Scientist: A histidine near the end of one helix in our target, a DUF1878 family protein from Bacillaceae, is contacted by both chains of this antibody Fv.

The target sequence is: MSKLEEERLATLEYYIDLLVKQMDGTRFPWDYLIIRGKLSRRDVQSIYDTCEELSKEMEKQKAEGFVTFSPLLLQFRHALPPGLPWEETINALHSQGLYISLMDEFHKLIKKK

The starting Fv is: VH: QVQLQESGPGLVKPSETLSLTCTVSGFSISRYDWHWVRQAPGKGLEWLGVIRSSGMILYNTPFTSRLTISVDTSKNQFSLKLSSVTAADTAVYYCARMLPSSGLHWGQGTLVTVSS VL: EIVLTQSPDFQSVTPKEKVTITCRASQSEDFIFHWYQQKPDQSPKLLIKHVSTLQSGIPSRFSGSGSGTDFTLTINSLEAEDAATYYCQQTYVGRLTFGQGTKLEIK

The two are predicted to dock like this:
Amino acid sequence: MSKLEEERLATLEYYIDLLVKQMDGTRFPWDYLIIRGKLSRRDVQSIYDTCEELSKEMEKQKAEGFVTFSPLLLQFRHALPPGLPWEETINALHSQGLYISLMDEFHKLIKKK
Amino acid sequence: QVQLQESGPGLVKPSETLSLTCTVSGFSISRYDWHWVRQAPGKGLEWLGVIRSSGMILYNTPFTSRLTISVDTSKNQFSLKLSSVTAADTAVYYCARMLPSSGLHWGQGTLVTVSS
Amino acid sequence: EIVLTQSPDFQSVTPKEKVTITCRASQSEDFIFHWYQQKPDQSPKLLIKHVSTLQSGIPSRFSGSGSGTDFTLTINSLEAEDAATYYCQQTYVGRLTFGQGTKLEIK
Repeated sequence: MSKLEEERLATLEYYIDLLVKQMDGTRFPWDYLIIRGKLSRRDVQSIYDTCEELSKEMEKQKAEGFVTFSPLLLQFRHALPPGLPWEETINALHSQGLYISLMDEFHKLIKKK
Repeated sequence: QVQLQESGPGLVKPSETLSLTCTVSGFSISRYDWHWVRQAPGKGLEWLGVIRSSGMILYNTPFTSRLTISVDTSKNQFSLKLSSVTAADTAVYYCARMLPSSGLHWGQGTLVTVSS
Repeated sequence: EIVLTQSPDFQSVTPKEKVTITCRASQSEDFIFHWYQQKPDQSPKLLIKHVSTLQSGIPSRFSGSGSGTDFTLTINSLEAEDAATYYCQQTYVGRLTFGQGTKLEIK
């Protein structure tokens, strides 16, 4: 990558930083967390793949009569990129309407502390 | 069904590089965590490293200077290179998949002998 | 780094006896914990997942328990086919460790 390309990328990142200061992070809290955490598309897809797998496992466990899902929360926490806060991620996904059934169960486990 | 097959030379000379490939069928290699584990004859299991579904690669601390894990998504393969081998690196080498909801799903393993 | 220490390293056991294997973690973390069985010349096989859940096809004489830093694998009535080496394993943010193993033999 040339020095010119590096300078252009740095300028674009600066513009994005300025735009983020003007954003209302409460409307799209997951998108906001992606931007602030500097998550790549691959990071995000990995999180979605994990949520899909855990949602399938949760529905299977419900059909088998389980009513608590502590192991699934632990698996979710360990699947996140380093430095991404897992409680905030759960809240953000839920507020943006993603994986609602799974996030509802995770909220129950958090509140039982 | 997911199948894991380790392949590579069974004999490697001291000071050379041990190179192994794990070929995956049944799932895209980009979806799960993929591990390398080894076991010296008569010894316990030793974790070497992982390539996570995010693309992040982690190495067990003793191996950080000698070990390279890489992925070739077009061939659905991930690979191990261990440089500067000695007889202490003689082991059965396993590749394994980690699912979020389960433990490791192991390949059959391949014996690599380091000998002149 | 989390170190798992198993006890005992080796045990010679009479059939039908109860066997207890322990695994102690060096730190109390929210890690994921499993047990594996390995018979001679075979790959390790998942025995118990998430501390206490038996893997499909595993006989009910096997059970697991524990929390914090102390975990236990129990074989209530040992069968000859249970002669194997047993490993505990933890996962924390993608990193794994194994216990050193416990070898069970039949007297």

Numbering is sequential along each chain, with no antibody scheme. How does the Fv sit?

Colleague: Every structure and binding effect here is a computed prediction, not a measurement. That histidine, target H78, lies against light-chain I32 and Y92 and forms hydrogen bonds with light-chain D30 and V93 and heavy-chain R52. The heavy chain also follows a largely acidic helix from target R42 to E57. Each step is compared with the parent sequence, meaning the best design so far.

Scientist: What does light-chain V93F do to complex formation?

Colleague: It is predicted to favour it strongly, and the change is carried forward. Valine offers target H78 a backbone hydrogen bond, whereas phenylalanine rests against it. The larger ring probably covers the histidine better, outweighing some lost packing between light-chain D30 and target R77.

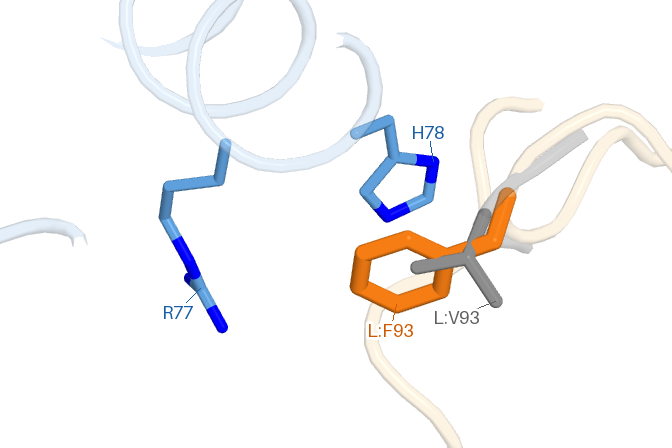
Light-chain V93F beside target R77 and H78, with the old side chain gray, the new one orange and target residues blue. Throughout, dashed lines are the polar contacts of just the one model drawn; some don't hold up in repeat predictions, and the text doesn't count them.

Scientist: How does heavy-chain M56R+L99R affect the favourability of binding?

Colleague: It goes up in the prediction, and both changes join the parent sequence. R56 keeps methionine's contact with target P82 and adds a salt bridge to D43. L99 has no steady partner, but R99 pairs with target E53. Heavy-chain S101 also engages E53, giving up its bond to target Q75. Positive charges plausibly suit this acidic helix, though neither arginine can be credited alone.

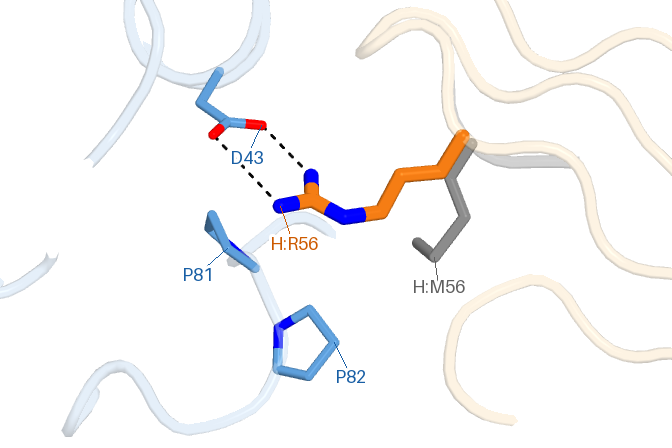
Heavy-chain M56R with target D43, P81 and P82.

Scientist: Does heavy-chain R31H + light-chain Y92R+F93M show enhanced affinity over the parent sequence?

Colleague: No, predicted affinity is greatly diminished. Heavy-chain R31 only grazes target D49 and E52, while both light-chain rings lie against target H78. Losing those rings may be the cost, but the variant cannot be placed reliably, so its contacts are unknown.

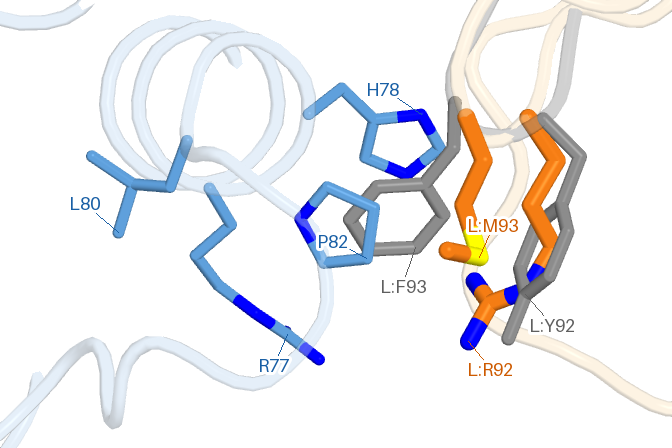
Light-chain Y92R+F93M laid onto the parent's pose, with target R77, H78, L80 and P82.

Scientist: Should heavy-chain P100Y be avoided?

Colleague: Yes, modelled binding drops. Tyrosine keeps proline's contacts with target T50 and E53 and adds a backbone hydrogen bond to Q75. However, neighbouring heavy-chain S101 loses its hold on target E53 and E57, suggesting that the compact, rigid proline helps position the loop.

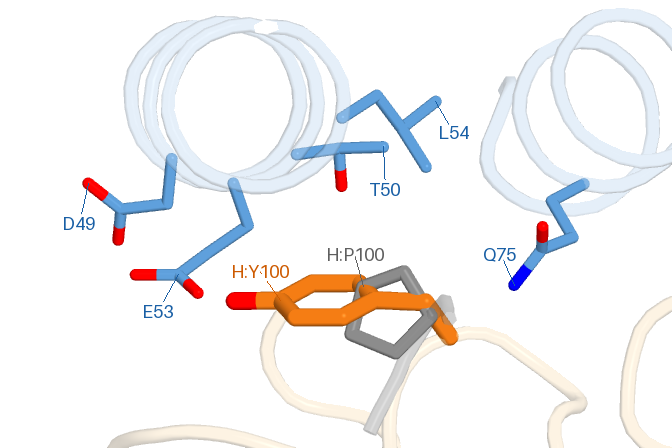
Heavy-chain P100Y with target T50, E53 and Q75.

Scientist: So if I introduce heavy-chain Y32N+G55Y, does binding go down?

Colleague: No, it is predicted to hold steady, and the parent sequence stays. Position 32 only brushes target E53 with either residue. Y55 leans on target R42, which glycine hardly reaches, but that added contact brings the pair no net gain.

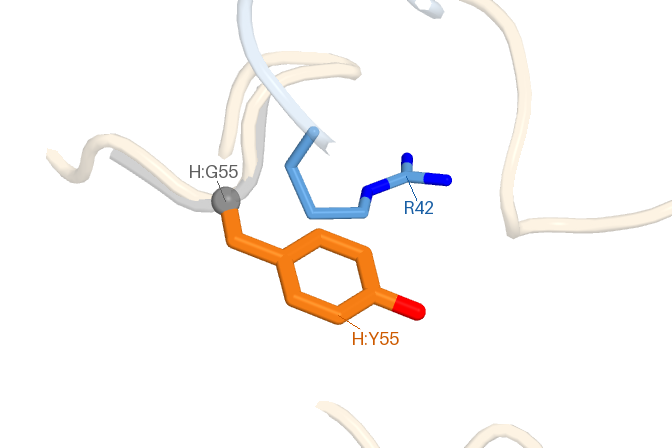
Heavy-chain G55Y with target R42.

Scientist: Is heavy-chain S53R + light-chain F93Y harmful or helpful?

Colleague: Harmful, according to the prediction. The serine hydrogen-bonds to target S46. Arginine bonds to that residue's backbone and also reaches target R42, D49, T50 and E53. Light-chain Y93 keeps its contacts with target H78 and adds R77. Heavy-chain S101 loses target E57, but with so much gained, the contacts do not readily explain the decline.

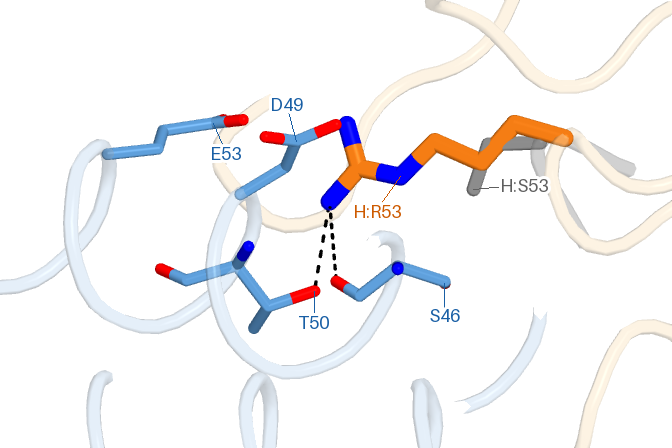
Heavy-chain S53R with target S46, D49, T50 and E53.

Scientist: What is the effect of light-chain Y92N on complex formation?

Colleague: It is predicted to leave it about the same, so tyrosine stays. The ring lies against target H78, while asparagine scarcely reaches it. That packing therefore seems dispensable, at least with light-chain F93 present.

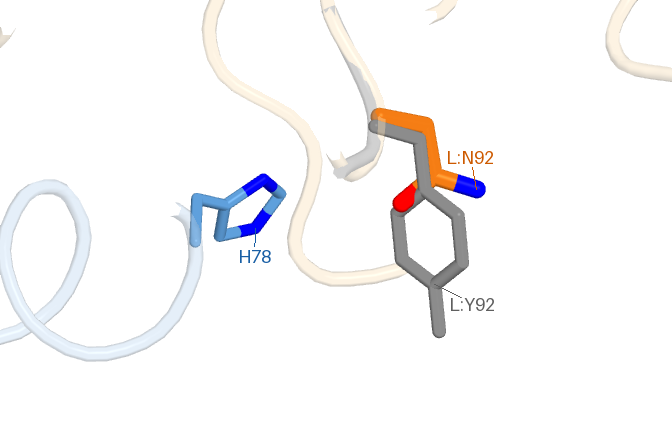
Light-chain Y92N with target H78.

Scientist: How does the favourability of binding respond to heavy-chain S53D?

Colleague: It is computed to go down. Aspartate still touches target S46 and makes a backbone bond to R42, but it loses serine's hydrogen bond to S46 and brings a negative charge close to target D49. Repulsion is a likely contributor. Heavy-chain S101 also loses packing against target E53.

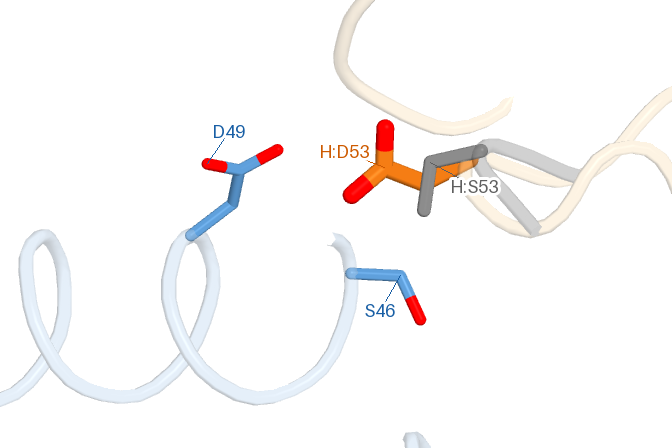
Heavy-chain S53D with target S46 and D49.

Scientist: Does heavy-chain S54W + light-chain F31I+Y92H enhance affinity?

Colleague: Yes, predicted affinity is enhanced, and all three changes are carried forward. Where serine only skims the surface, W54 spreads across target D43, A79, L80, P81 and P82. Light-chain position 31 remains marginal, and H92 largely gives up tyrosine's contact with target H78. Heavy-chain Y32 and P100 gain target D49 and A79 respectively, and light-chain D30 gains target L74, while heavy-chain R56 loses its salt bridge. A broad ring on a mostly nonpolar patch is the likeliest explanation, though no variant isolates it.

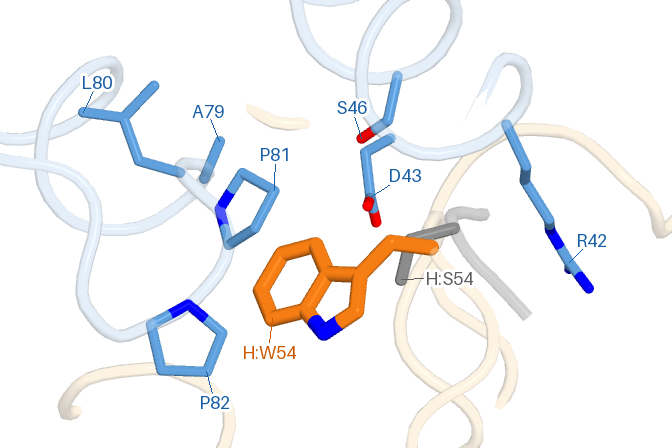
Heavy-chain S54W with target D43, A79, L80, P81 and P82.

Scientist: In this parent sequence, should heavy-chain P100Y be avoided?

Colleague: Yes, predicted binding drops sharply. Proline now sits against target T50, E53 and A79. Tyrosine adds hydrogen bonds to target D49 and Q75 but loses A79. Heavy-chain S101 again lets go of target E53, this time bonding to H78, and heavy-chain Y32 leaves target D49. In both backgrounds, tyrosine seems to unsettle its neighbours.

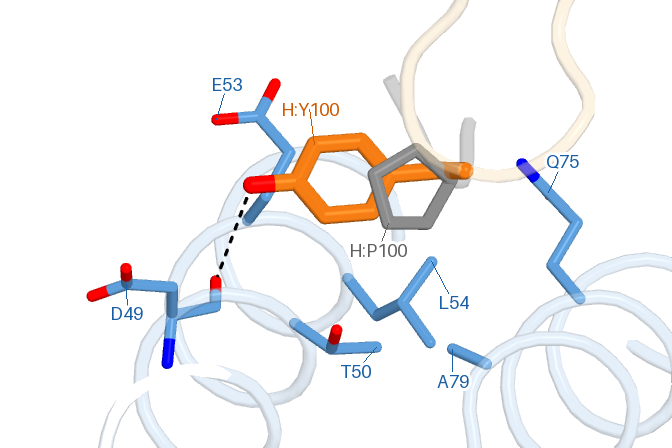
Heavy-chain P100Y with target D49, T50, E53, Q75 and A79.

Scientist: If I introduce heavy-chain I29K+R31S + light-chain I31T, does binding go down?

Colleague: Yes, it is predicted to fall steeply. Heavy-chain R31 forms a salt bridge with target D49 in this parent. Serine substitutes hydrogen bonds and touches target S46, while heavy-chain Y32 and S101 lose target D49 and E57 respectively. The other changed positions hardly meet the target before or after. The lost charge pair may matter, or lysine may disturb the loop's hydrophobic support.

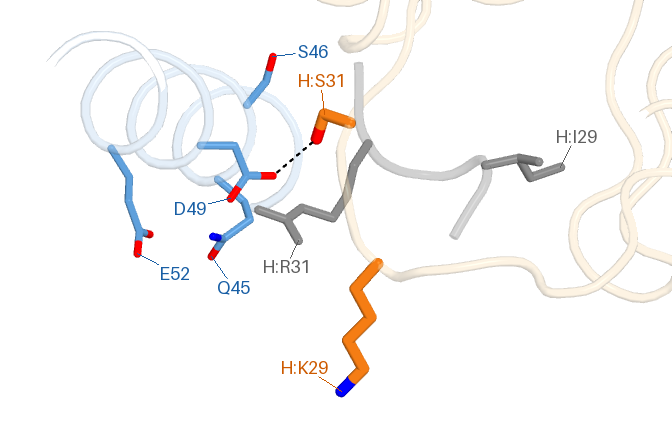
Heavy-chain I29K+R31S with target Q45, S46, D49 and E52.

Scientist: Is heavy-chain R52K+M98G harmful or helpful?

Colleague: Very harmful, by the prediction. R52 hydrogen-bonds to the backbone of target H78, and lysine loses that bond despite keeping the charge. Nearby contacts shift too, with heavy-chain P100 trading target T50 for H78. Position 98 has no steady target contact either way, but glycine could loosen its loop, so either change may be responsible.

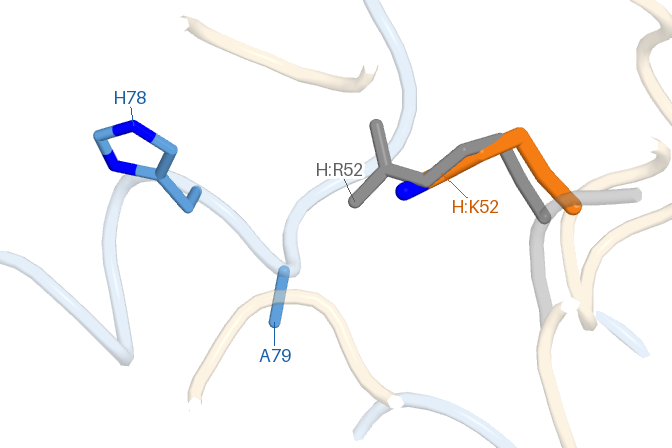
Heavy-chain R52K with target H78 and A79.

Scientist: What happens to complex formation with heavy-chain R31K + light-chain D30S+H92Y?

Colleague: It is predicted to be strongly disfavoured, and the Fv sits differently. Heavy-chain K31 loses the salt bridge to target D49. Light-chain S30 loses aspartate's contacts with target L74, R77 and H78, including another salt bridge. Light-chain Y92 engages target Q75 and H78, apparently without compensating. Those charge pairs may help set the orientation.

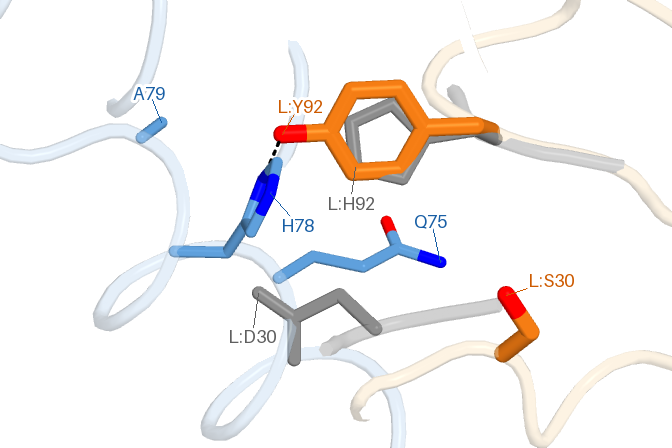
Light-chain D30S+H92Y with target Q75, H78 and A79, the parent laid onto the variant's pose.

Scientist: How does heavy-chain Y32V+S53N affect the favourability of binding?

Colleague: It is expected to go down. Valine loses tyrosine's contact with target D49. Asparagine exchanges serine's bonds to target R42 and S46 for one to the A79 backbone, and heavy-chain W54 slips off target A79 and L80. Position 53 may favour a small residue, which would fit the arginine and aspartate variants too, though only aspartate appears alone.

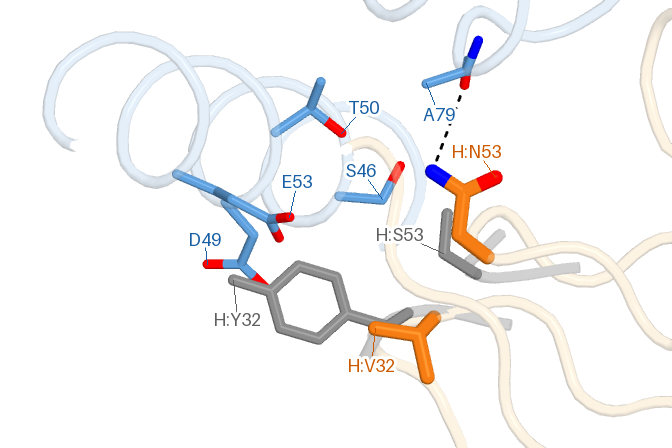
Heavy-chain Y32V+S53N with target S46, D49 and A79.

Scientist: Does light-chain D30E show enhanced affinity over the parent sequence?

Colleague: No, predicted affinity is comparable, so aspartate stays. Glutamate preserves the packing against target L74, the salt bridge to R77 and the backbone bond to H78. Extra length seems tolerated when the charge remains.

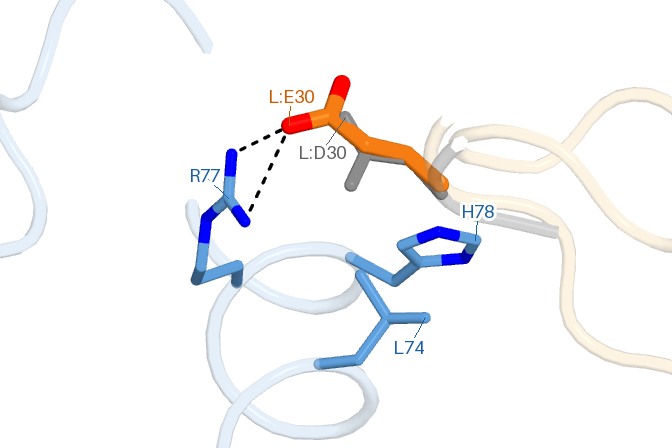
Light-chain D30E with target L74, R77 and H78.

Scientist: Should heavy-chain S101K be avoided?

Colleague: Yes, computed binding drops. Lysine still touches target E53 and E57 and gains a salt bridge to E57, but serine's hydrogen bond to E53 gives way to a backbone one. Heavy-chain Y32 also loses target D49. Adding positive charge beside this helix is apparently not enough by itself.

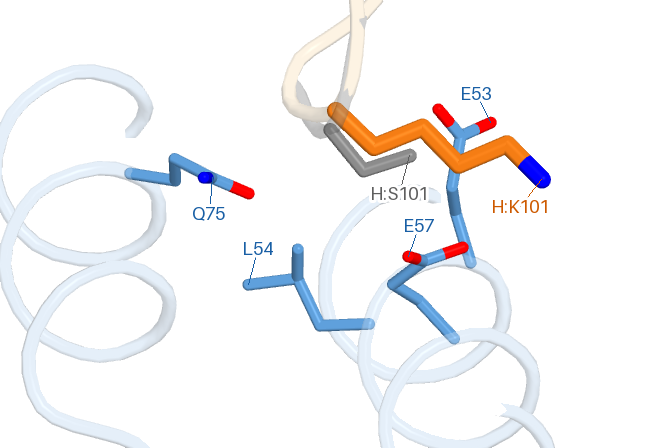
Heavy-chain S101K with target E53, L54, E57 and Q75.

Scientist: If I introduce heavy-chain R52V+W54D + light-chain D30V, does binding go down?

Colleague: Yes, it drops greatly in the prediction, and no trustworthy placement emerges. The changes remove the side chains that bond to target H78's backbone, cover A79 through P82 and pair with R77. Any of these losses could contribute.

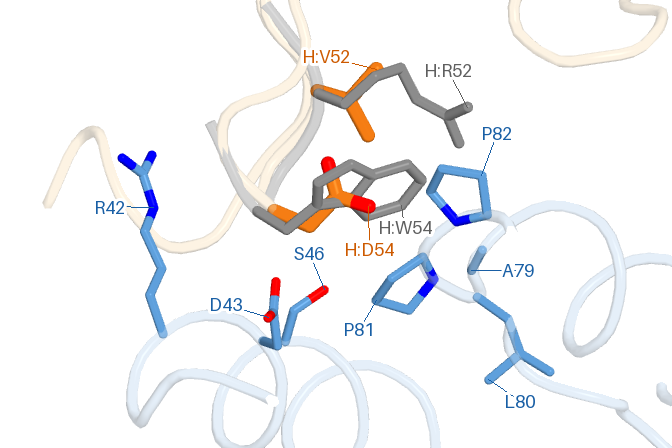
Heavy-chain R52V+W54D laid onto the parent's pose, with target D43 and A79 through P82.

Scientist: Which design ranks highest overall?

Colleague: The one with heavy-chain S54W+M56R+L99R and light-chain F31I+Y92H+V93F. It is predicted to bind far better than the start, with a confidently modelled interface.

Its sequence is: VH: QVQLQESGPGLVKPSETLSLTCTVSGFSISRYDWHWVRQAPGKGLEWLGVIRSWGRILYNTPFTSRLTISVDTSKNQFSLKLSSVTAADTAVYYCARMRPSSGLHWGQGTLVTVSS VL: EIVLTQSPDFQSVTPKEKVTITCRASQSEDIIFHWYQQKPDQSPKLLIKHVSTLQSGIPSRFSGSGSGTDFTLTINSLEAEDAATYYCQQTHFGRLTFGQGTKLEIK

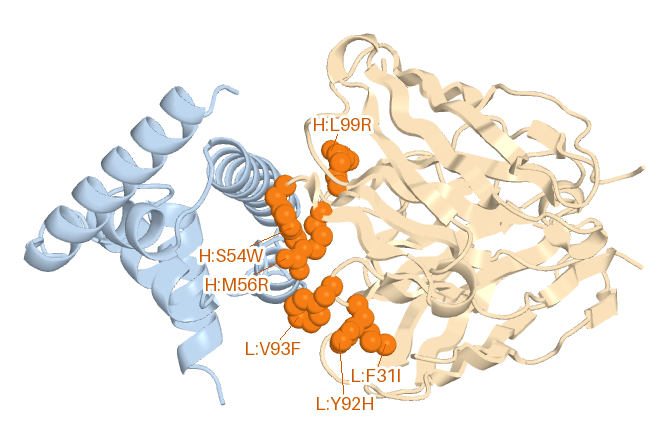
The final complex, with the target pale blue, the binder pale orange and side chains that differ from the start as orange spheres.

Scientist: So what does this target want from a binder?

Colleague: The predictions favour surrounding target H78, with phenylalanine at light-chain 93 and arginine at heavy-chain 52, plus either acidic residue at light-chain 30 for target R77. Light-chain 92 is more tolerant. Light-chain I32 and H50 also contact this region, but no step varies them.

They also favour the combinations that put tryptophan at heavy-chain 54, over target A79 through P82, and arginines at heavy-chain 56 and 99. Along the acidic helix, heavy-chain R31 and R99 pair with target D49 and E53, while the small heavy-chain S53, P100 and S101 fit closely.

They argue against larger residues at those small positions, an acid near target D49, and combinations that strip away the salt bridges or the rings beside target H78. Here, a new contact is often predicted not to pay when neighbouring residues lose theirs.